# Fitting a nanobody to a MarR family regulator

The surface this nanobody covers is mostly helical, with an acidic loop and several arginines set among small hydrophobic patches. It belongs to a MarR family DNA-binding transcriptional regulator from Thermomonosporaceae.

Target sequence: MDDAGAPLEPRELRAWMAFLAAGHLIEHEVERQLKRDGGLSHPEFEVLLRLSAAEGERMRMSDLAREVMVSKSRLTYQVTQLERAGLVKRTACESDRRSVWAELTDAGTAALAAVRPGHREVVREVLIEVLTPEEIDLLGDALSRVAGRLRER

Starting nanobody: EVQLVESGGRLVRTGGSLRLSCAASGFTGSLYAMGWFRQAPGKEREVVAAIDHWWGDATHASFVKGRFTISRDNAKNTVYLQMNSLKPEDTAVYYCAASRGFGFTKVESYSYWGQGTQVTVSS

The predicted pose of the binder on its target:
């Protein structure tokens, strides 16, 4: 008897594999659209979007890492690429010398504006139009529970 | 500390117009939705309109569609509700709300609330 845990039931394995497959395929389509319309990777787009929604269009690097759900080192890489492209700038925080602001530039705002219409359309095409309204609601509810549990640690 | 400050509520005549505003400040992360809710005496709070930041799209309750318009000024972190063709049934306290999450028309998705501003529409 294997005591490492019971095997997944067939319906559970199917759901897991479908989630992984859909996730990979959707990411590929989103990445293609963002590159085509604005020369952005998906992680770069997510950084710009979160900054645009922040007070003063800036965020401390530690808060931004939490928002995009990546390590500080991975975020630093992404922000460095964006800064090199002129889409973000970093400034020292006067109230806390160990903190660094990441701030959206005018060019960053323009880059977001360039990709948003196509981004909405690709999400509609690859995911939303495939599903019924009931399935959309179930997907949102189920995945929100999963994400919520993982954020609680 | 996140603060939402509403203004603009007052007494207006049926058929009149009014503009509500709500300024958001003091948040350290991102706010992905802002919206207007209303509560008449003895009734539950209900969504009037919401605007998401992910797409910049507005959603309006069916009972106000065509009469009310939500908009956002990102530079000022402010949302507006333009209210036209007001009816006595629009009389309520109007609340501004903000969310870090999703589910933009659901009350339970909003974690931050203003104090409310009274709108009264006379016959």
């Amino acid at each position: 008897m294997d005591d490492a845990g019971a095997p997944l039931e067939p319906r559970e394995l199917r759901a897991w594999m479908a989630f992984l497959a859909a996730g990979h395929l959707i990411e590929h389509e989103v990445e293609r659209q963002l590159k085509r319309d604005g020369g952005l990777s998906h992680p770069e787009f997510e950084v710009l979007l979160r900054l645009s929604a922040a007070e003063g269009e800036r965020m401390r690097m530690s808060d931004l890492a939490r928002e995009v759900m990546v390590s500080k080192s991975r975020l630093t890489y992404q922000v460095t690429q964006l800064e090199r492209a002129g889409l973000v700038k970093r400034t020292a925080c006067e109230s806390d010398r160990r903190s660094v602001w990441a701030e959206l530039t005018d060019a960053g705002t323009a880059a977001l504006a360039a990709v948003r219409p196509g981004h909405r359309e690709v999400v509609r095409e690859v995911l939303i139009e495939v599903l019924t309204p009931e399935e959309i609601d179930l997907l949102g509810d189920a995945l929100s529970r999963v994400a919520g549990r993982l954020r609680e640690r | 500390e996140v603060q939402l400050v509403e203004s603009g509520g007052r007494l207006v005549r049926t058929g009149g117009s009014l503009r509500l505003s709500c300024a958001a400040s003091g948040f350290t992360g991102s706010l992905y939705a802002m919206g207007w809710f209303r509560q008449a005496p003895g009734k539950e709070r209900e969504v009037v309109a919401a605007i998401d930041h992910w797409w910049g799209d507005a959603t309006h309750a069916s009972f106000v569609k065509g009469r009310f318009t939500i908009s956002r000024d990102n530079a000022k972190n402010t949302v507006y509700l333009q209210m036209n063709s007001l009816k006595p049934e629009d009389t309520a306290v109007y609340y501004c709300a903000a969310s870090r999450g999703f589910g933009f028309t659901k009350v339970e998705s909003y974690s931050y609330w203003g104090q409310g501003t009274q709108v009264t529409v006379s016959s």

Numbering runs sequentially along each chain, without an antibody scheme. However believable they look, all structures and binding effects here are computed rather than measured. Each step mutates the best design so far and is compared with it, and only predicted gains carry forward.

## The binding loops and their charged surroundings

Problem: Step 1 changes G to R at position 29, in CDR1. The glycine only grazes target A53, A54, E55, M59 and E67. What does a long, positive side chain do?

Solution: Predicted binding is about the same. R29 forms a salt bridge with target E67 but sits near target R66 and R151, so attraction and repulsion may cancel.

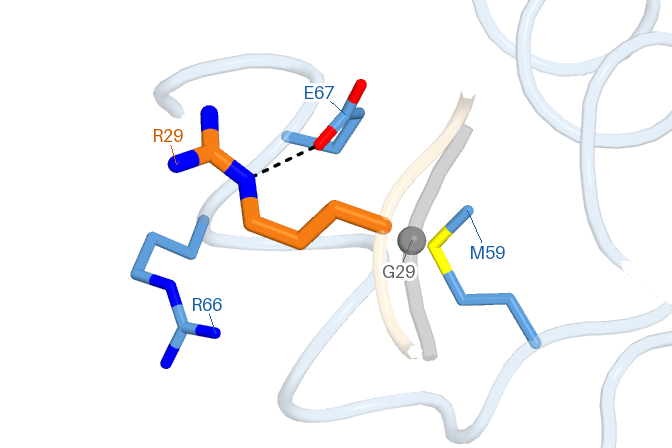
G to R at position 29, with the old side chain gray, the new one orange, and target M59, R66 and E67 blue. In every panel, a dashed line is a polar contact in that particular model; the description keeps to bonds found in a majority of the models.

Problem: Step 2 changes D to K at position 57, in CDR2, where aspartate forms a salt bridge with target R120. Does the charge matter?

Solution: The predicted effect is neutral. K57 finds no lasting partner, but binder Y32 and W54 gain packing that may compensate.

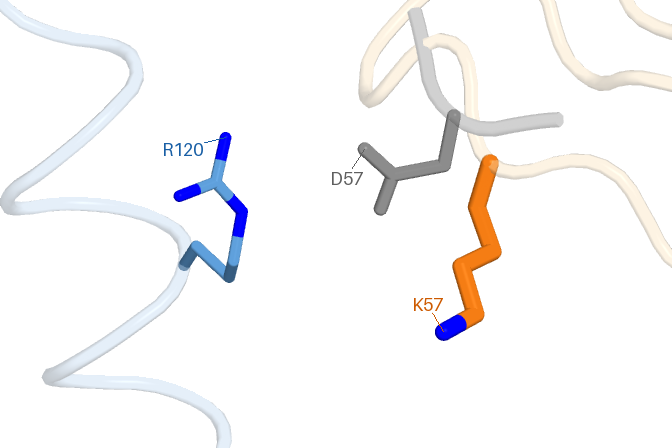
D to K at position 57, with target R120.

Problem: Step 3 changes F to M at position 27. The phenylalanine rests against target A54 and E55, and its backbone hydrogen-bonds to E55. How does methionine compare?

Solution: Predicted binding holds steady. M27 makes the same contacts, suggesting that they need no aromatic ring.

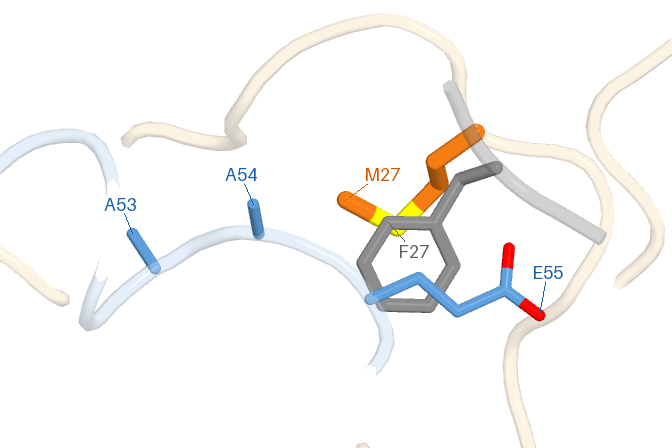
F to M at position 27, with target A53, A54 and E55.

Problem: Step 4 changes G to A at position 29, where glycine brushes the target's acidic loop. What does one methyl group do?

Solution: The predicted loss is large, and the nanobody cannot be placed reliably. Size alone is a poor explanation, since arginine is tolerated. Perhaps CDR1 needs glycine's backbone freedom, and arginine's salt bridge offsets losing it.

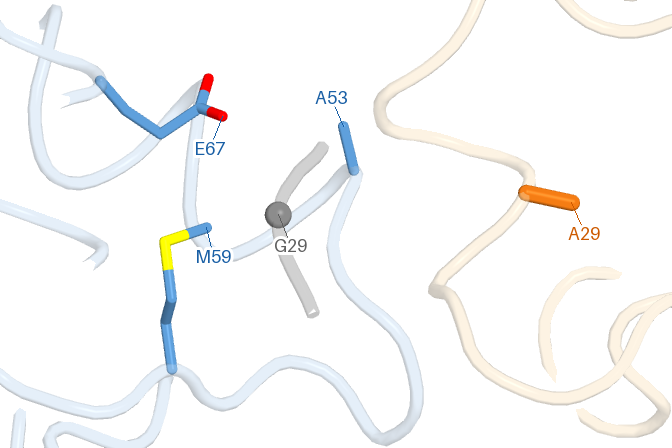
G to A at position 29, overlaid on the earlier pose, with target A53, M59 and E67.

Problem: Step 5 changes R to L at position 100, in CDR3, where arginine just reaches target E67. What follows?

Solution: Little changes in predicted binding. L100 has no persistent contact, so this position is probably peripheral.

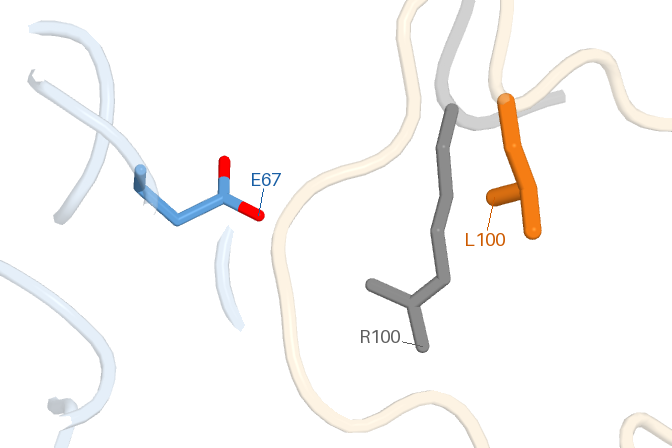
R to L at position 100, with target E67.

Problem: Step 6 changes S to R at position 30. The serine hydrogen-bonds to the backbone of target R50 and lies against A53. How does arginine fare?

Solution: It is predicted to destabilize the complex severely, and no dependable pose emerges. Arginine may be too long to replace a small hydroxyl so close to the target's backbone.

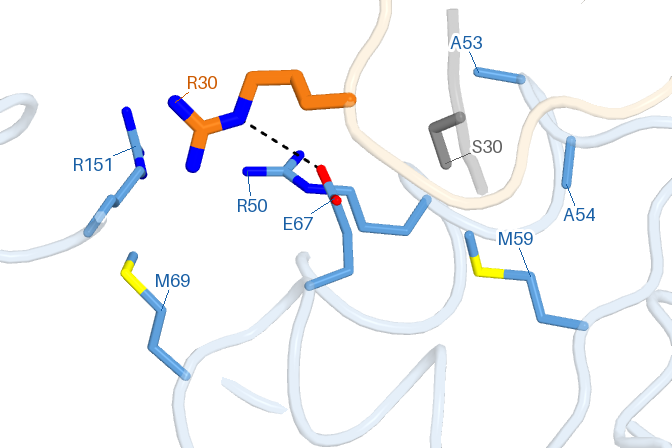
S to R at position 30, with target residues including R50, A53 and E67.

Problem: Step 7 changes G to P at position 29. What happens when this lightly touching glycine becomes rigid?

Solution: The predicted effect is negative. P29 skims target A53 and E55, the pose shifts, and binder G26 and F27 lose contacts with the acidic loop. Proline's restricted backbone plausibly reshapes CDR1.

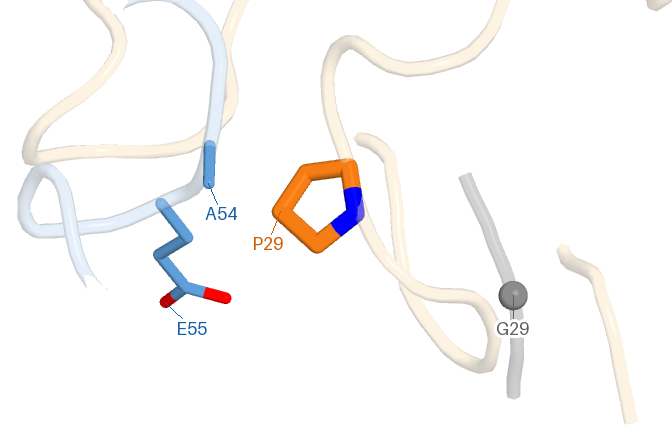
G to P at position 29, with the old binder overlaid on the new pose beside target A54 and E55.

## CDR1 and CDR2 along the target helices

Problem: Step 8 changes W to S at position 55. The tryptophan lies across target H119, R120 and V123, with a backbone hydrogen bond to R120. How does a small polar residue compare?

Solution: The mutation is predicted to diminish binding. S55 hardly reaches target R116 and R120. Binder W54 picks up H119 and V123, apparently without making up for the missing ring.

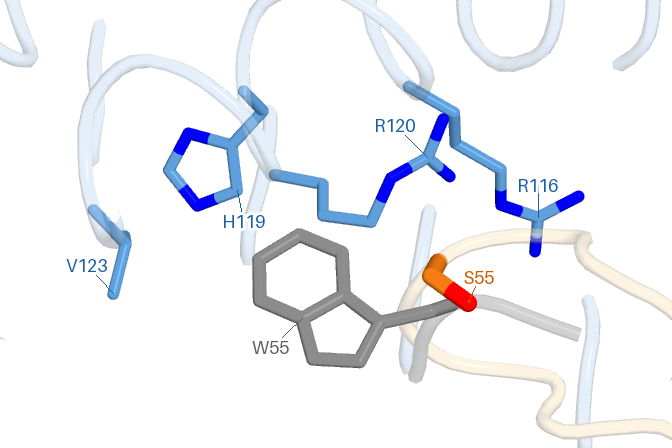
W to S at position 55, with target R116, H119, R120 and V123.

Problem: Step 9 combines G to V at position 29 with Y to W at position 32. The glycine makes glancing contacts, while the tyrosine leans on target R50 and hydrogen-bonds to it. What does the pair do?

Solution: A large predicted loss follows, with no trustworthy pose. Replacing glycine could be enough, but neither mutation is tested alone.

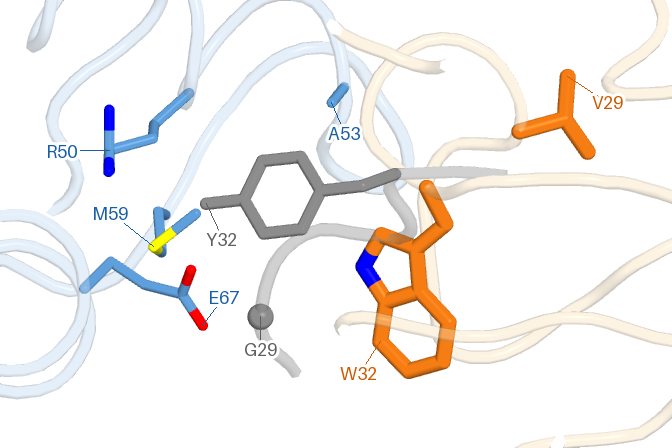
G to V at position 29 and Y to W at position 32, overlaid on the earlier pose, with target R50, A53, M59 and E67.

Problem: Step 10 pairs G to F at position 29 with S to G at position 30. The original glycine skirts the acidic loop, and the serine holds target R50 and A53. What is the result?

Solution: The predicted effect is strongly negative, and placement is uncertain. Altered loop shape or the missing hydroxyl could contribute, but their effects cannot be separated.

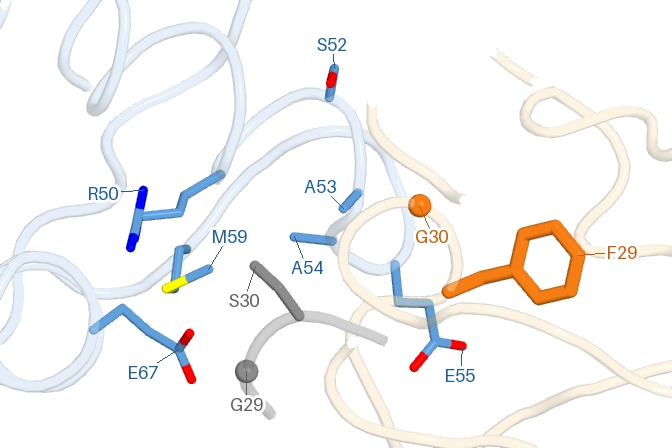
G to F at position 29 and S to G at position 30, overlaid on the earlier pose, with target residues including R50, A53 and E55.

Problem: Step 11 changes L to M at position 31, whose backbone hydrogen-bonds to that of target A53. Does the side chain matter?

Solution: Predicted binding is essentially unchanged, although binder F27 and Y32 lose packing. M31 keeps the bond, as expected for a backbone contact.

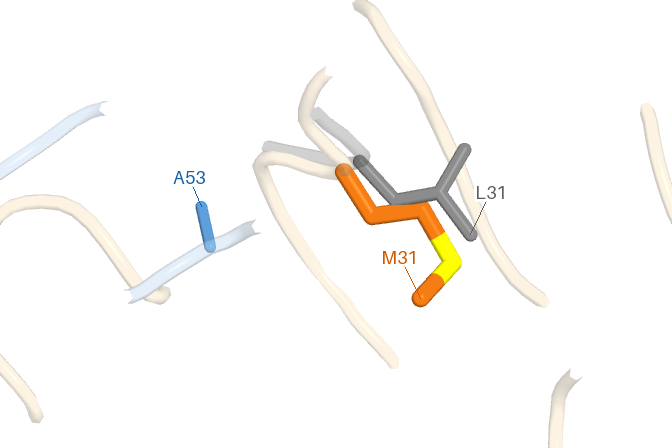
L to M at position 31, with target A53.

## Around target R116, H119 and R120

Problem: Step 12 changes W to I at position 54. The tryptophan touches target L49, and its backbone hydrogen-bonds to R116. How does a smaller hydrophobic residue fare?

Solution: It brings a predicted gain and is carried forward. I54 keeps the backbone bond but adds nothing new, so the contacts do not explain the improvement.

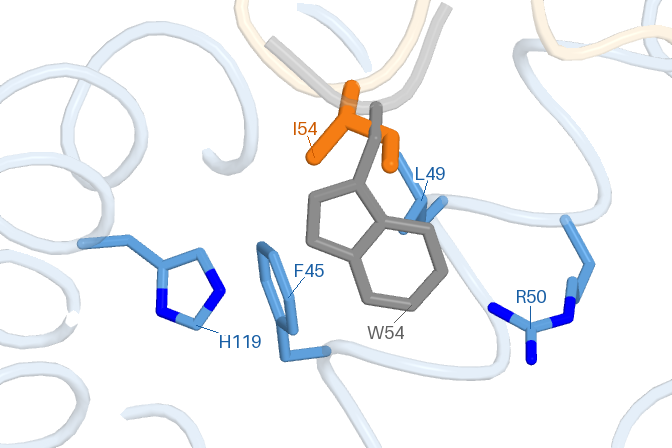
W to I at position 54, with target F45, L49, R50 and H119.

Problem: Step 13 changes W to Y at position 55. The tryptophan now covers target R116, H119, R120 and V123. What does a different ring do?

Solution: Tyrosine is predicted to boost binding and joins the best design so far. Y55 gives up target V123 and the backbone bond to R120 but still lies against R116, H119 and R120. A new hydrogen bond to H119 may account for the gain.

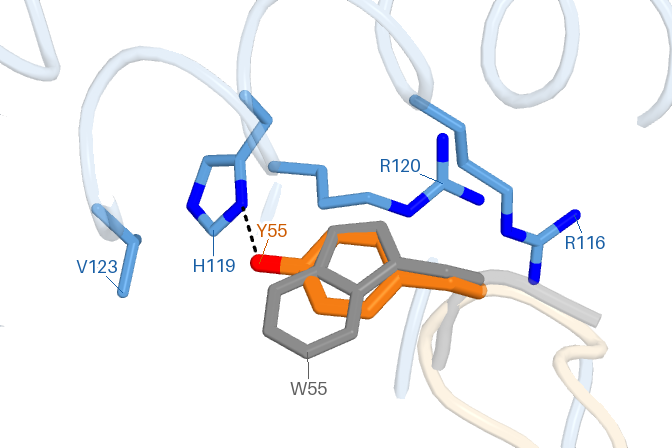
W to Y at position 55, with target R116, H119, R120 and V123.

Problem: Step 14 changes G to E at position 56, where glycine has no regular target contact. What does an acid do here?

Solution: Predicted binding stays level, so the mutation is set aside. E56 settles against target R116 and forms a salt bridge, whose benefit may be offset by the cost of shedding water.

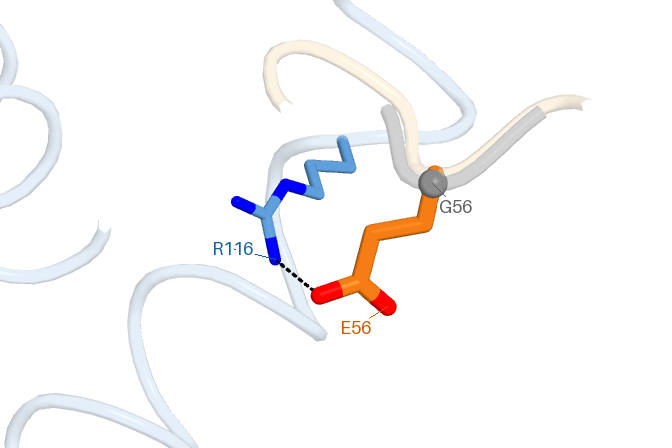
G to E at position 56, with target R116.

Problem: Step 15 changes Y to S at position 55. Tyrosine covers target R116, H119 and R120 and hydrogen-bonds to H119. How does a shorter hydroxyl side chain compare?

Solution: Serine is predicted to diminish binding sharply, leaving no reliable pose. As in step 8, it probably lacks the necessary reach and surface.

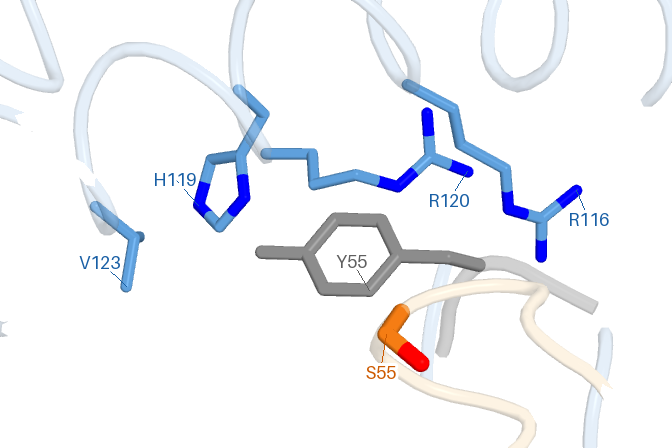
Y to S at position 55, overlaid on the earlier pose, with target R116, H119, R120 and V123.

Problem: Step 16 changes Y to V at position 55, replacing the same ring over target R116, H119 and R120. What about a compact, nonpolar residue?

Solution: The predicted loss is large. V55 holds only target R120, through packing and a backbone bond, and binder I54 loses its bond to target R116. This patch seems to need a broad ring.

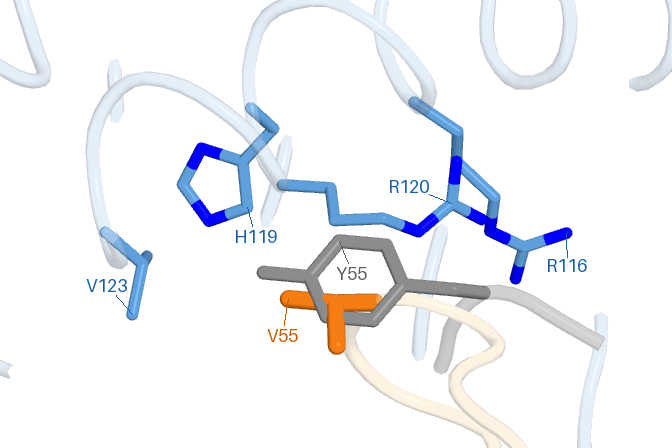
Y to V at position 55, with target R116, H119, R120 and V123.

Problem: Step 17 combines G to E at position 56 with S to D at position 109, in CDR3. Neither original residue consistently touches the target. What do two acids do?

Solution: The pair is predicted to stabilize the complex, and both are kept. E56 again forms a salt bridge with target R116, while binder S30 trades its hydrogen bond to target R50 for one to E67. Since E56 alone is neutral, D109 appears to matter, by itself or in combination. It has no steady contact that explains why.

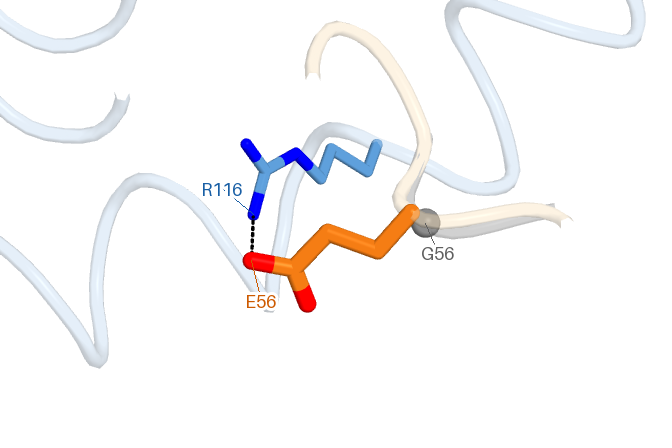
G to E at position 56, with target R116.

## CDR1 beside target E67

Problem: Step 18 changes G to P at position 29, where glycine still brushes the acidic loop and target E67. How does proline fare in this background?

Solution: The result is a predicted loss. P29 only grazes E67, and binder L31 loses its backbone bond to target A53, again suggesting a distorted CDR1.

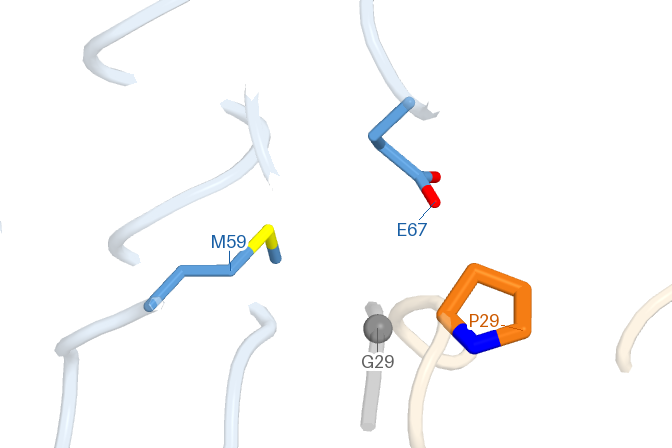
G to P at position 29, with target M59 and E67.

## The whole interface

The best design overall comes from step 17 and shows a large predicted gain over the start. It carries W to I at position 54, W to Y at position 55, G to E at position 56 and S to D at position 109.

Final nanobody: EVQLVESGGRLVRTGGSLRLSCAASGFTGSLYAMGWFRQAPGKEREVVAAIDHIYEDATHASFVKGRFTISRDNAKNTVYLQMNSLKPEDTAVYYCAASRGFGFTKVEDYSYWGQGTQVTVSS

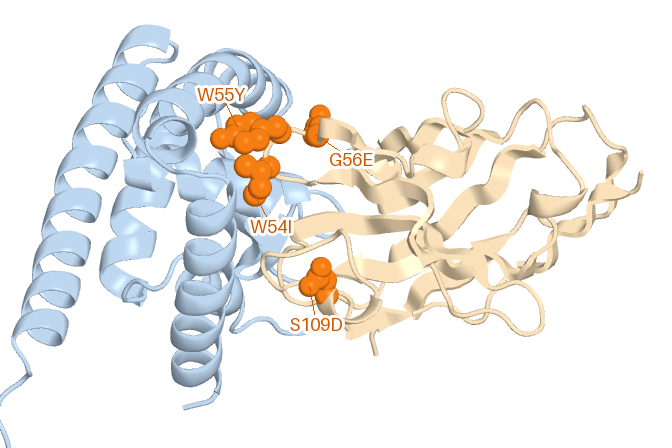
The final complex, with the target pale blue, the binder pale orange and side chains that differ from the start as orange spheres.

The predictions favor an interface carried by CDR1 and CDR2. In CDR2, they prefer isoleucine to tryptophan at position 54, which meets target L49 in the final model. Position 55 needs an aromatic ring across target R116, H119 and R120, with tyrosine the best of those tried. Acids at binder positions 56 and 109 are favored together, although gaining or losing a single salt bridge changes little.

In CDR1, the predictions favor glycine at position 29 and serine at position 30, while positions 27 and 31 tolerate methionine. They argue against alanine or proline at position 29, arginine at position 30, and small side chains at position 55.